The target is a protein adenylyltransferase, or possibly one domain of it. Its binding site is a helical surface rich in glutamate, bordered by the start of the chain and by loops carrying both acidic and basic side chains.

Target sequence: MKRLEEIQEILRQKKPILREKFKVKEIGIFGSFVRGEEKDTSDLDILVELERPVGLIKFVGLQNYLSDELGEKVDLVTKSALKPRIKKNILSEVVYI

The binder is a nanobody (VHH) with this starting sequence: QVQLVESGGGLVQAGGSLRLSCAASGFTFSGYVRRWYRQAPGKEREWVAAINGRGGNTYYADSVKGRFTISRDNAKNTVYLQMNSLKPEDTAVYYCNVRLKDNNRSGKDYWGQGTQVTVSA

Residues are numbered sequentially along each chain, not by an antibody scheme. All structures and binding effects here are model predictions, and experiments might show something different. Each step mutates the parent sequence, meaning the best design so far.

Step 1. The binder's Val33, in CDR1, grazes target Glu6 and the stretch from Asp68 to Gly71. What does V33L do?

Result: The mutation is predicted to stabilize the complex and joins the parent sequence. Leu33 still makes only light contact, but now reaches target Ile10. Elsewhere, binder Thr58 and Asp62 gain backbone hydrogen bonds to target Gln13 and Glu5, respectively. The longer hydrophobic side chain may help the whole face settle.

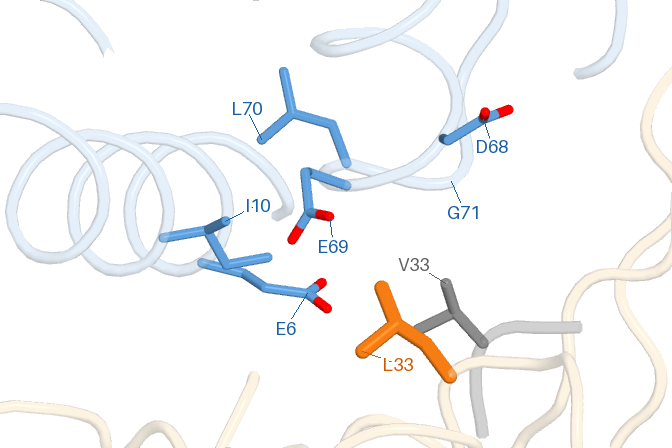
V33L is shown near target Glu6, Ile10 and Asp68 to Gly71, with the old side chain gray, the new one orange and target residues blue. Dashes in these pictures mark polar contacts in a single prediction; the text goes by what most predictions agree on, which may be fewer bonds.

Step 2. Binder Leu33 lightly touches the patch around target Leu70, and Thr58 bonds through its backbone to target Gln13. In CDR3, Arg105 grazes target Ser67, Asp68 and Lys73, while Asp109 forms a salt bridge with target Arg3 but lies near target Asp40. How do L33Y, T58S, R105Y and D109A fare together?

Result: Predicted binding is about the same, so the parent sequence stays. Tyr33 packs against target Ile10 and Glu69, and Tyr105 against target Ser67, Glu72 and Lys73, both adding hydrogen bonds. These gains may be offset by losing the salt bridge and binder Arg99's packing on target Glu72.

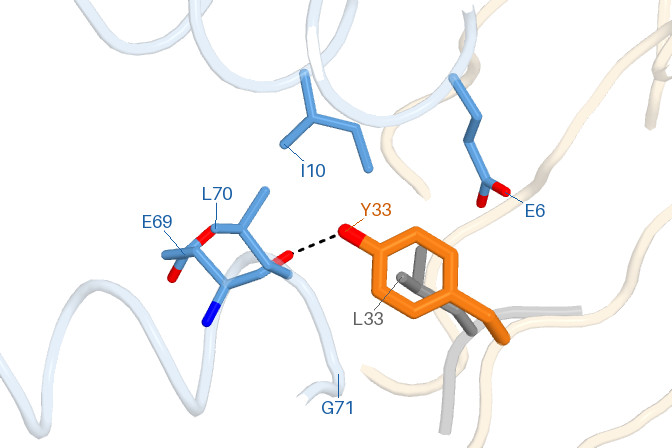
L33Y is shown with target Glu6, Ile10 and Glu69 to Gly71.

Step 3. Tyr59, in the binder's CDR2, lies against Glu9, Ile10 and Gln13 on a target helix. What follows from Y59P?

Result: The variant is predicted to bind far worse, and the model cannot place it reliably. Proline removes the aromatic ring and constrains the backbone, either of which could be responsible.

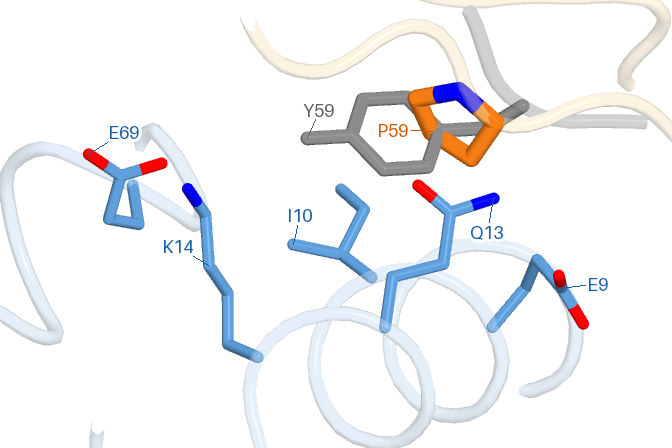
Y59P is shown with target Glu9, Ile10, Gln13, Lys14 and Glu69.

Step 4. Binder Ala50, also in CDR2, only just reaches target Glu6. How does A50N affect the complex?

Result: It is predicted to destabilize the complex and is dropped. Asn50 packs against and hydrogen-bonds to target Glu6, and binder Tyr59 gains a bond to target Glu69, but binder Thr58 loses its bond to target Gln13. Accommodating the larger amide may shift CDR2.

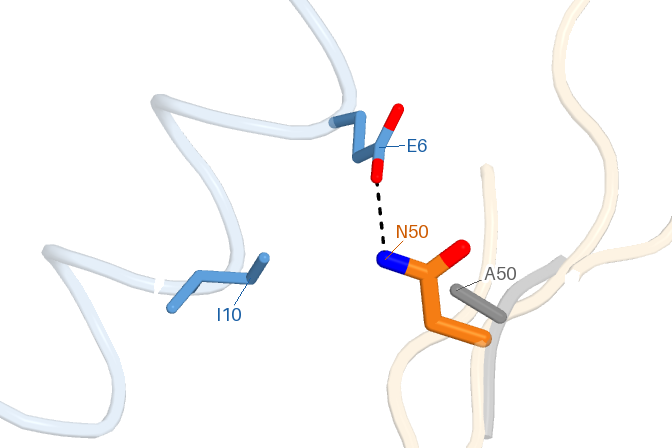
A50N is shown beside target Glu6 and Ile10.

Step 5. Y59E puts an acid in place of the binder ring that covers target Glu9, Ile10 and Gln13. What happens?

Result: Much worse binding is predicted, with no dependable bound arrangement. Glutamate probably gives up the ring's packing while bringing negative charge near target Glu9 and Glu69.

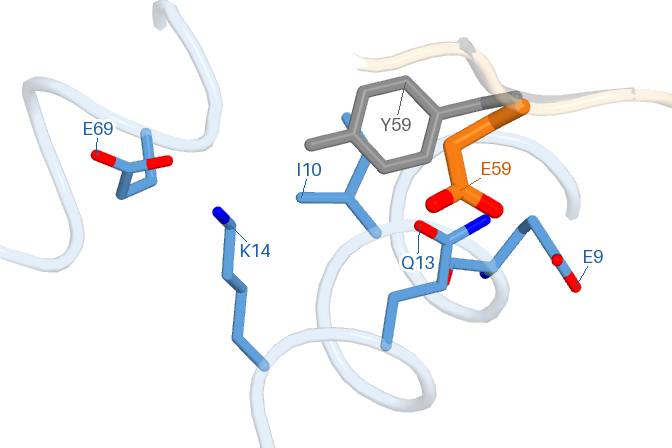
Y59E is overlaid on the parent's pose, near target Glu9, Ile10, Gln13 and Glu69.

Step 6. Y59F keeps the binder's ring facing target Glu9, Ile10 and Gln13, and removes its hydroxyl. How does this compare with the parent sequence?

Result: The mutation is predicted to destabilize the complex greatly, leaving the binder's placement uncertain. This suggests that the hydroxyl matters. It bonds to target Glu69 in the starting design, but that bond is not a steady feature of the parent, so the contacts do not fully explain the loss.

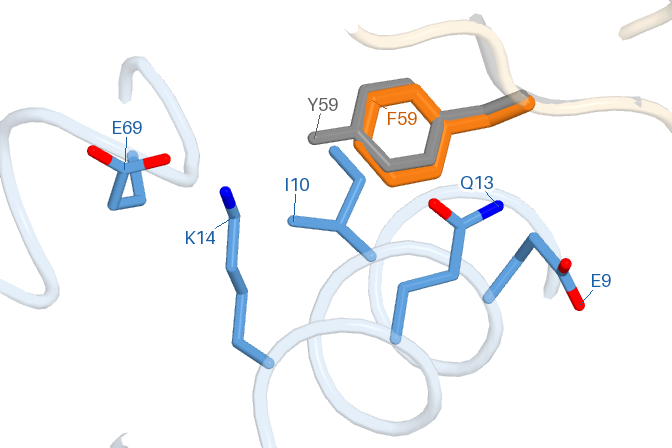
Y59F is overlaid on the parent's pose, near target Glu9, Ile10, Gln13 and Glu69.

Step 7. Binder Ser30 and Lys108 have no lasting target contact, and Leu33 brushes the patch around target Leu70. Lys101, in CDR3, bonds to the backbone of target Ser67 and rests on target Gly71. What do S30D, L33V, K101E and K108R do?

Result: This combination is predicted to bind worse and is set aside. Val33 packs against target Gly71 and Arg108 grazes target Asp40, while neither new acid finds a partner. The backbone bonds gained in step 1 disappear. Both shortening residue 33 and reversing the charge at 101 are plausible causes.

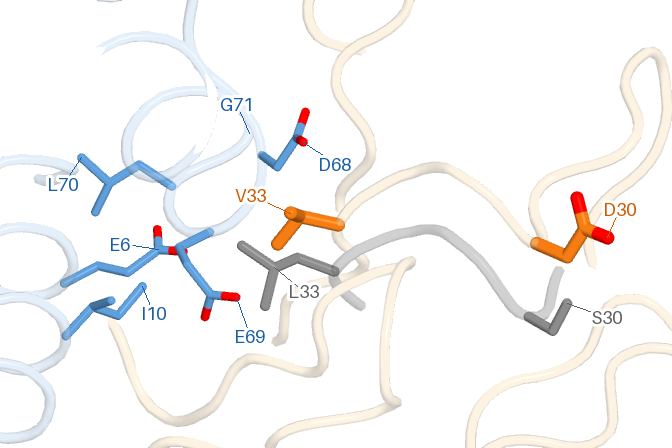
L33V and S30D are shown with target Glu6, Ile10 and Asp68 to Gly71.

Step 8. A50S adds a hydroxyl to binder Ala50, which lightly touches target Glu6. What is the effect?

Result: A50S is predicted to stabilize the complex greatly and is carried forward. Ser50 hydrogen-bonds to target Glu6, while binder Tyr37 trades its bond with that glutamate for one to the backbone of target Lys2. Serine seems small enough to supply a donor without the disturbance asparagine causes.

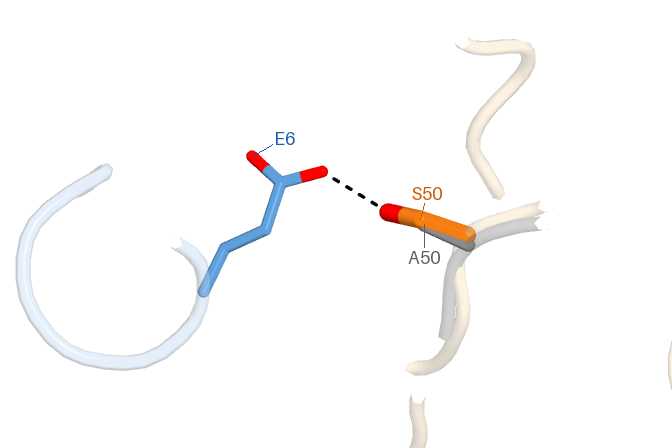
A50S is shown beside target Glu6.

Step 9. In this parent sequence, binder Asp109 sits near the like charge of target Asp40. What comes of D109N?

Result: Predicted binding is essentially unchanged, and the mutation is not kept. Asn109 packs against target Met1 and hydrogen-bonds to target Asp40. These contacts look favorable and do not explain the lack of gain.

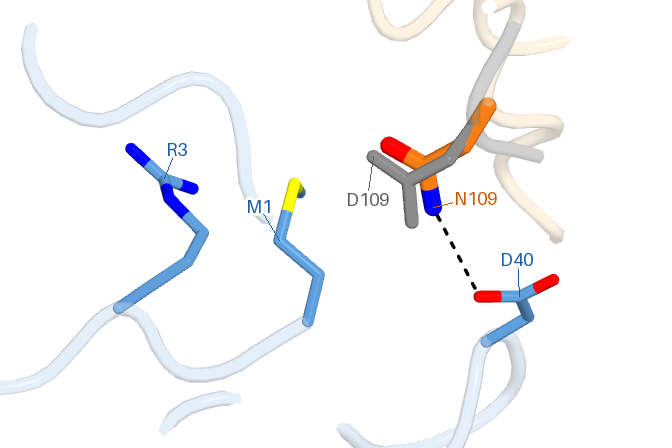
D109N is shown with target Met1, Arg3 and Asp40.

Step 10. Binder Thr58 and Tyr59 hold the target helix around Gln13, while binder Leu33 and Lys101 skim the target near Gly71. How do L33N, T58D, Y59M and K101D fare?

Result: The variant is predicted to bind far worse and has no reliable docked position. Losing Tyr59 could suffice, judging by the single mutations there, although the added acids may also suit this surface poorly.

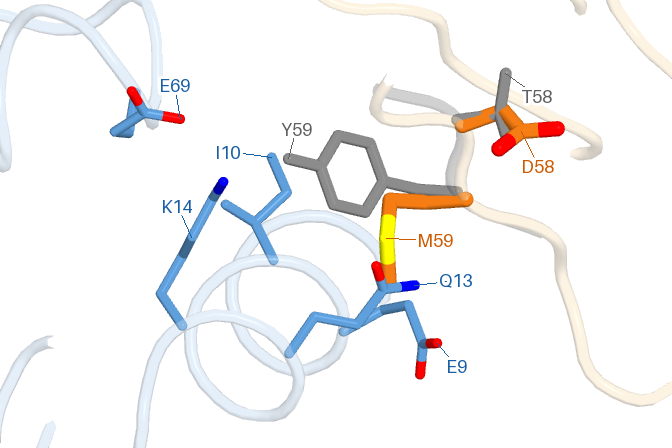
Y59M and T58D are overlaid on the parent's pose, near target Glu9, Ile10, Gln13 and Lys14.

Step 11. Binder Ser50 bonds to target Glu6. In CDR3, Asn97 grazes target Met1, Lys101 skims target Gly71 to Lys73, and Ser106 rests against target Asp40 and Thr41. What do S50G, N97V, K101R and S106T do?

Result: Together they are predicted to destabilize the complex severely. Arg101 bonds to the backbone of target Glu72, but Gly50 and Val97 lose steady contact, and Thr106 only brushes target Thr41. The missing Ser50 hydroxyl is a likely contributor, though this step does not isolate it.

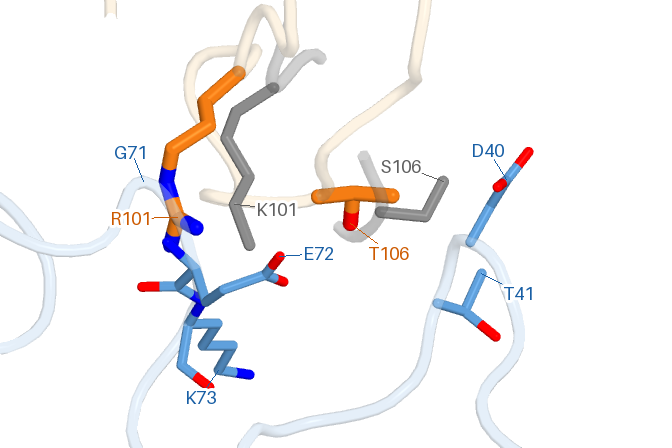
K101R and S106T are shown with target Asp40, Thr41 and Gly71 to Lys73.

Step 12. Binder Tyr59 still lies across target Glu9, Ile10 and Gln13. What does Y59D do?

Result: Predicted binding is far worse, and no convincing pose emerges. Aspartate probably cannot match tyrosine's packing surface or reach, and its charge may be repelled by nearby target glutamates.

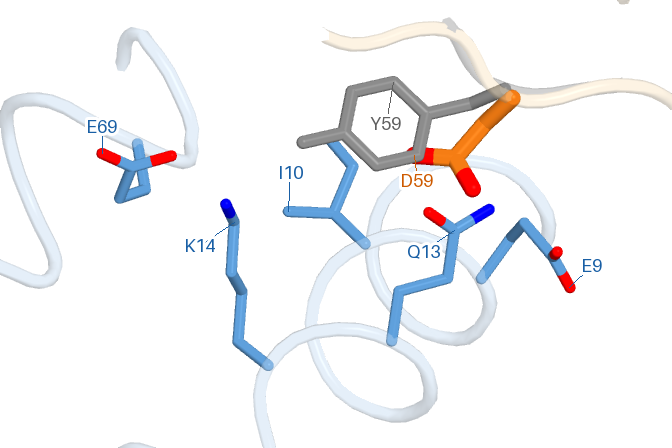
Y59D is overlaid on the parent's pose, near target Glu9, Ile10, Gln13 and Glu69.

Step 13. Binder Phe29, Gly53 and Arg105 make no consistent target contact, and Asp109 remains near target Asp40. How do F29S, G53M, R105G and D109N perform?

Result: The variant is predicted to bind better and becomes the parent sequence. Asn109 packs against target Met1, Gly105 grazes target Lys73, and binder Ser50 gains packing on target Glu6. Ser29 and Met53 have no steady partner. Since D109N alone makes no clear difference, the other mutations probably contribute, perhaps through loop shape.

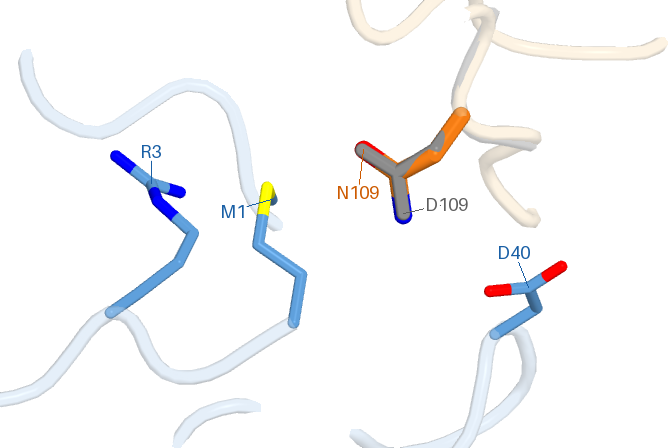
D109N is shown with target Met1, Arg3 and Asp40.

Step 14. Binder Ser50 now both packs against and bonds to target Glu6. What happens with S50A?

Result: This reversal is predicted to destabilize the complex greatly, so serine stays. Ala50 retains only a glancing contact with target Glu6. Mirroring step 8, the result points to the hydroxyl's hydrogen bond as the source of serine's advantage.

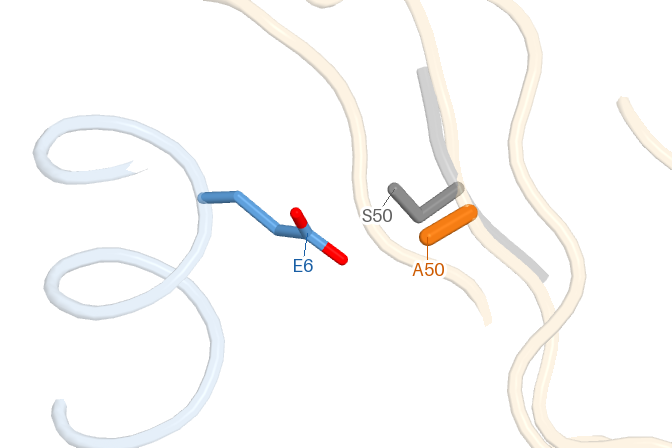
S50A is shown beside target Glu6.

Step 15. Binder Ser50 and Thr58 bond to target Glu6 and Gln13, respectively. In CDR3, Lys108 grazes target Asp40 and Asn109 rests on target Met1. What follows from S50H, T58S, K108T and N109Q?

Result: Far worse binding is predicted, and the model finds no trustworthy placement. A bulky histidine may not fit where serine does, but the other mutations could share the blame.

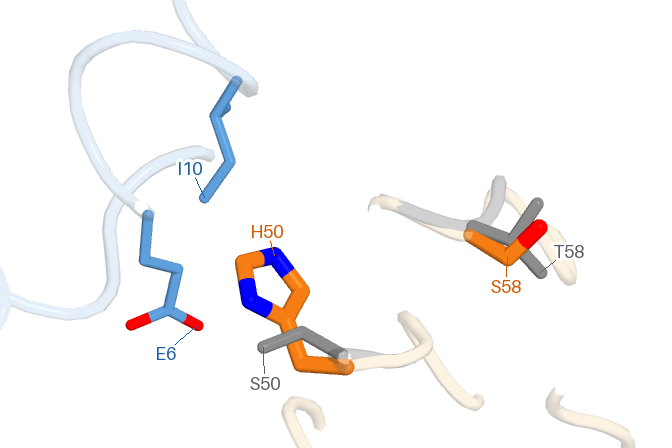
S50H and T58S are overlaid on the parent's pose, with target Glu6 and Ile10.

Step 16. Arg99, in the binder's CDR3, forms salt bridges with target Asp40 and Glu72. Binder Ser50 bonds to target Glu6, Gly105 grazes target Lys73, and Asn109 rests on target Met1. How do S50A, R99F, G105Y and N109D fare?

Result: The set is predicted to destabilize the complex greatly. Phe99 packs against target Gly71 and Glu72, Tyr105 engages target Lys73, and binder Asp109 and Arg35 form salt bridges with target Arg3 and Glu72, respectively. These gains apparently cannot replace the bonds of Ser50 and Arg99. Because S50A alone is so costly, the effect of R99F remains uncertain.

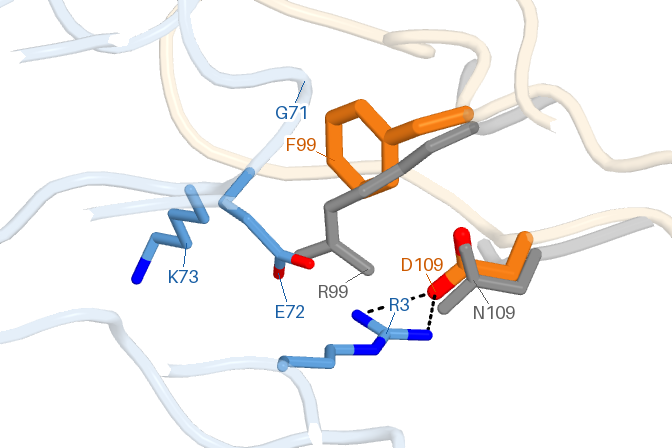
R99F and N109D are shown with target Arg3 and Gly71 to Lys73, with the parent binder overlaid on the new pose.

Step 17. Gly107, in the binder's CDR3, pairs backbone to backbone with target Asp40. What does G107H do?

Result: Predicted binding holds about level, and the parent sequence stays. His107 bonds to the backbone of target Gly71 and packs against target Gly71 and Glu72, apparently exchanging one loop contact for another of similar worth. Binder Arg99 also moves near the like charge of target Arg3.

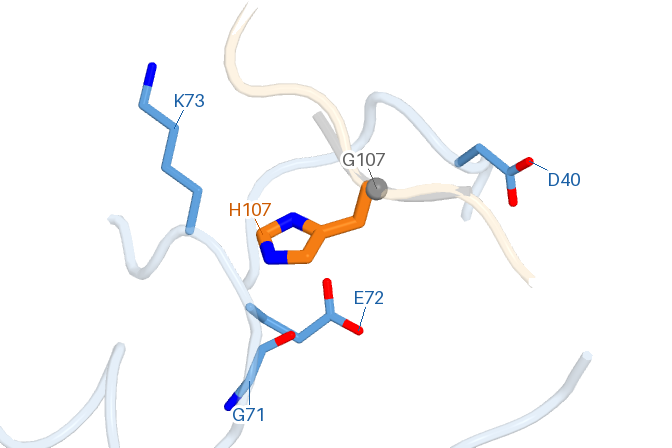
G107H is shown with target Asp40 and Gly71 to Lys73.

The best design comes from step 13 and carries F29S, V33L, A50S, G53M, R105G and D109N. It is predicted to bind far better than the start, with a confidently modelled interface.

Final sequence: QVQLVESGGGLVQAGGSLRLSCAASGFTSSGYLRRWYRQAPGKEREWVASINMRGGNTYYADSVKGRFTISRDNAKNTVYLQMNSLKPEDTAVYYCNVRLKDNNGSGKNYWGQGTQVTVSA

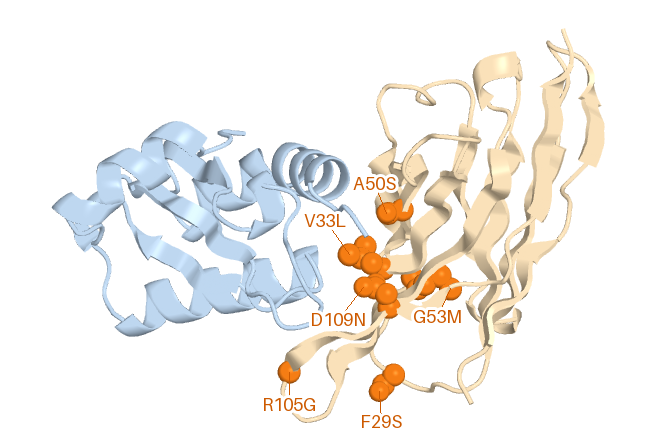
The final complex is shown with the target pale blue, the binder pale orange and side chains that differ from the start as orange spheres.

The predictions most clearly favor two residues in the binder's CDR2: serine at 50, a small hydrogen-bond donor to target Glu6, and tyrosine at 59, lying across target Glu9, Ile10 and Gln13. Leucine is preferred to valine at binder position 33, beside target Leu70.

Other modelled contacts support this core, though none is tested alone. The binder's aromatic Tyr37 and Trp111 cover target Met1, and its Trp47 lies along target Glu5, Glu6 and Glu9. Its basic residues meet target acids: Arg35 with Glu6, Lys65 with Glu9, and Arg99 with Asp40 and Glu72. Binder positions 105, 107 and 109 appear to tolerate some variation.

The predictions argue against replacing binder Tyr59, even with phenylalanine, and against removing the hydroxyl or adding bulk at position 50. More tentatively, they discourage adding acids opposite this acidic surface. Extra contacts are no guarantee of better predicted binding, especially when they displace existing ones.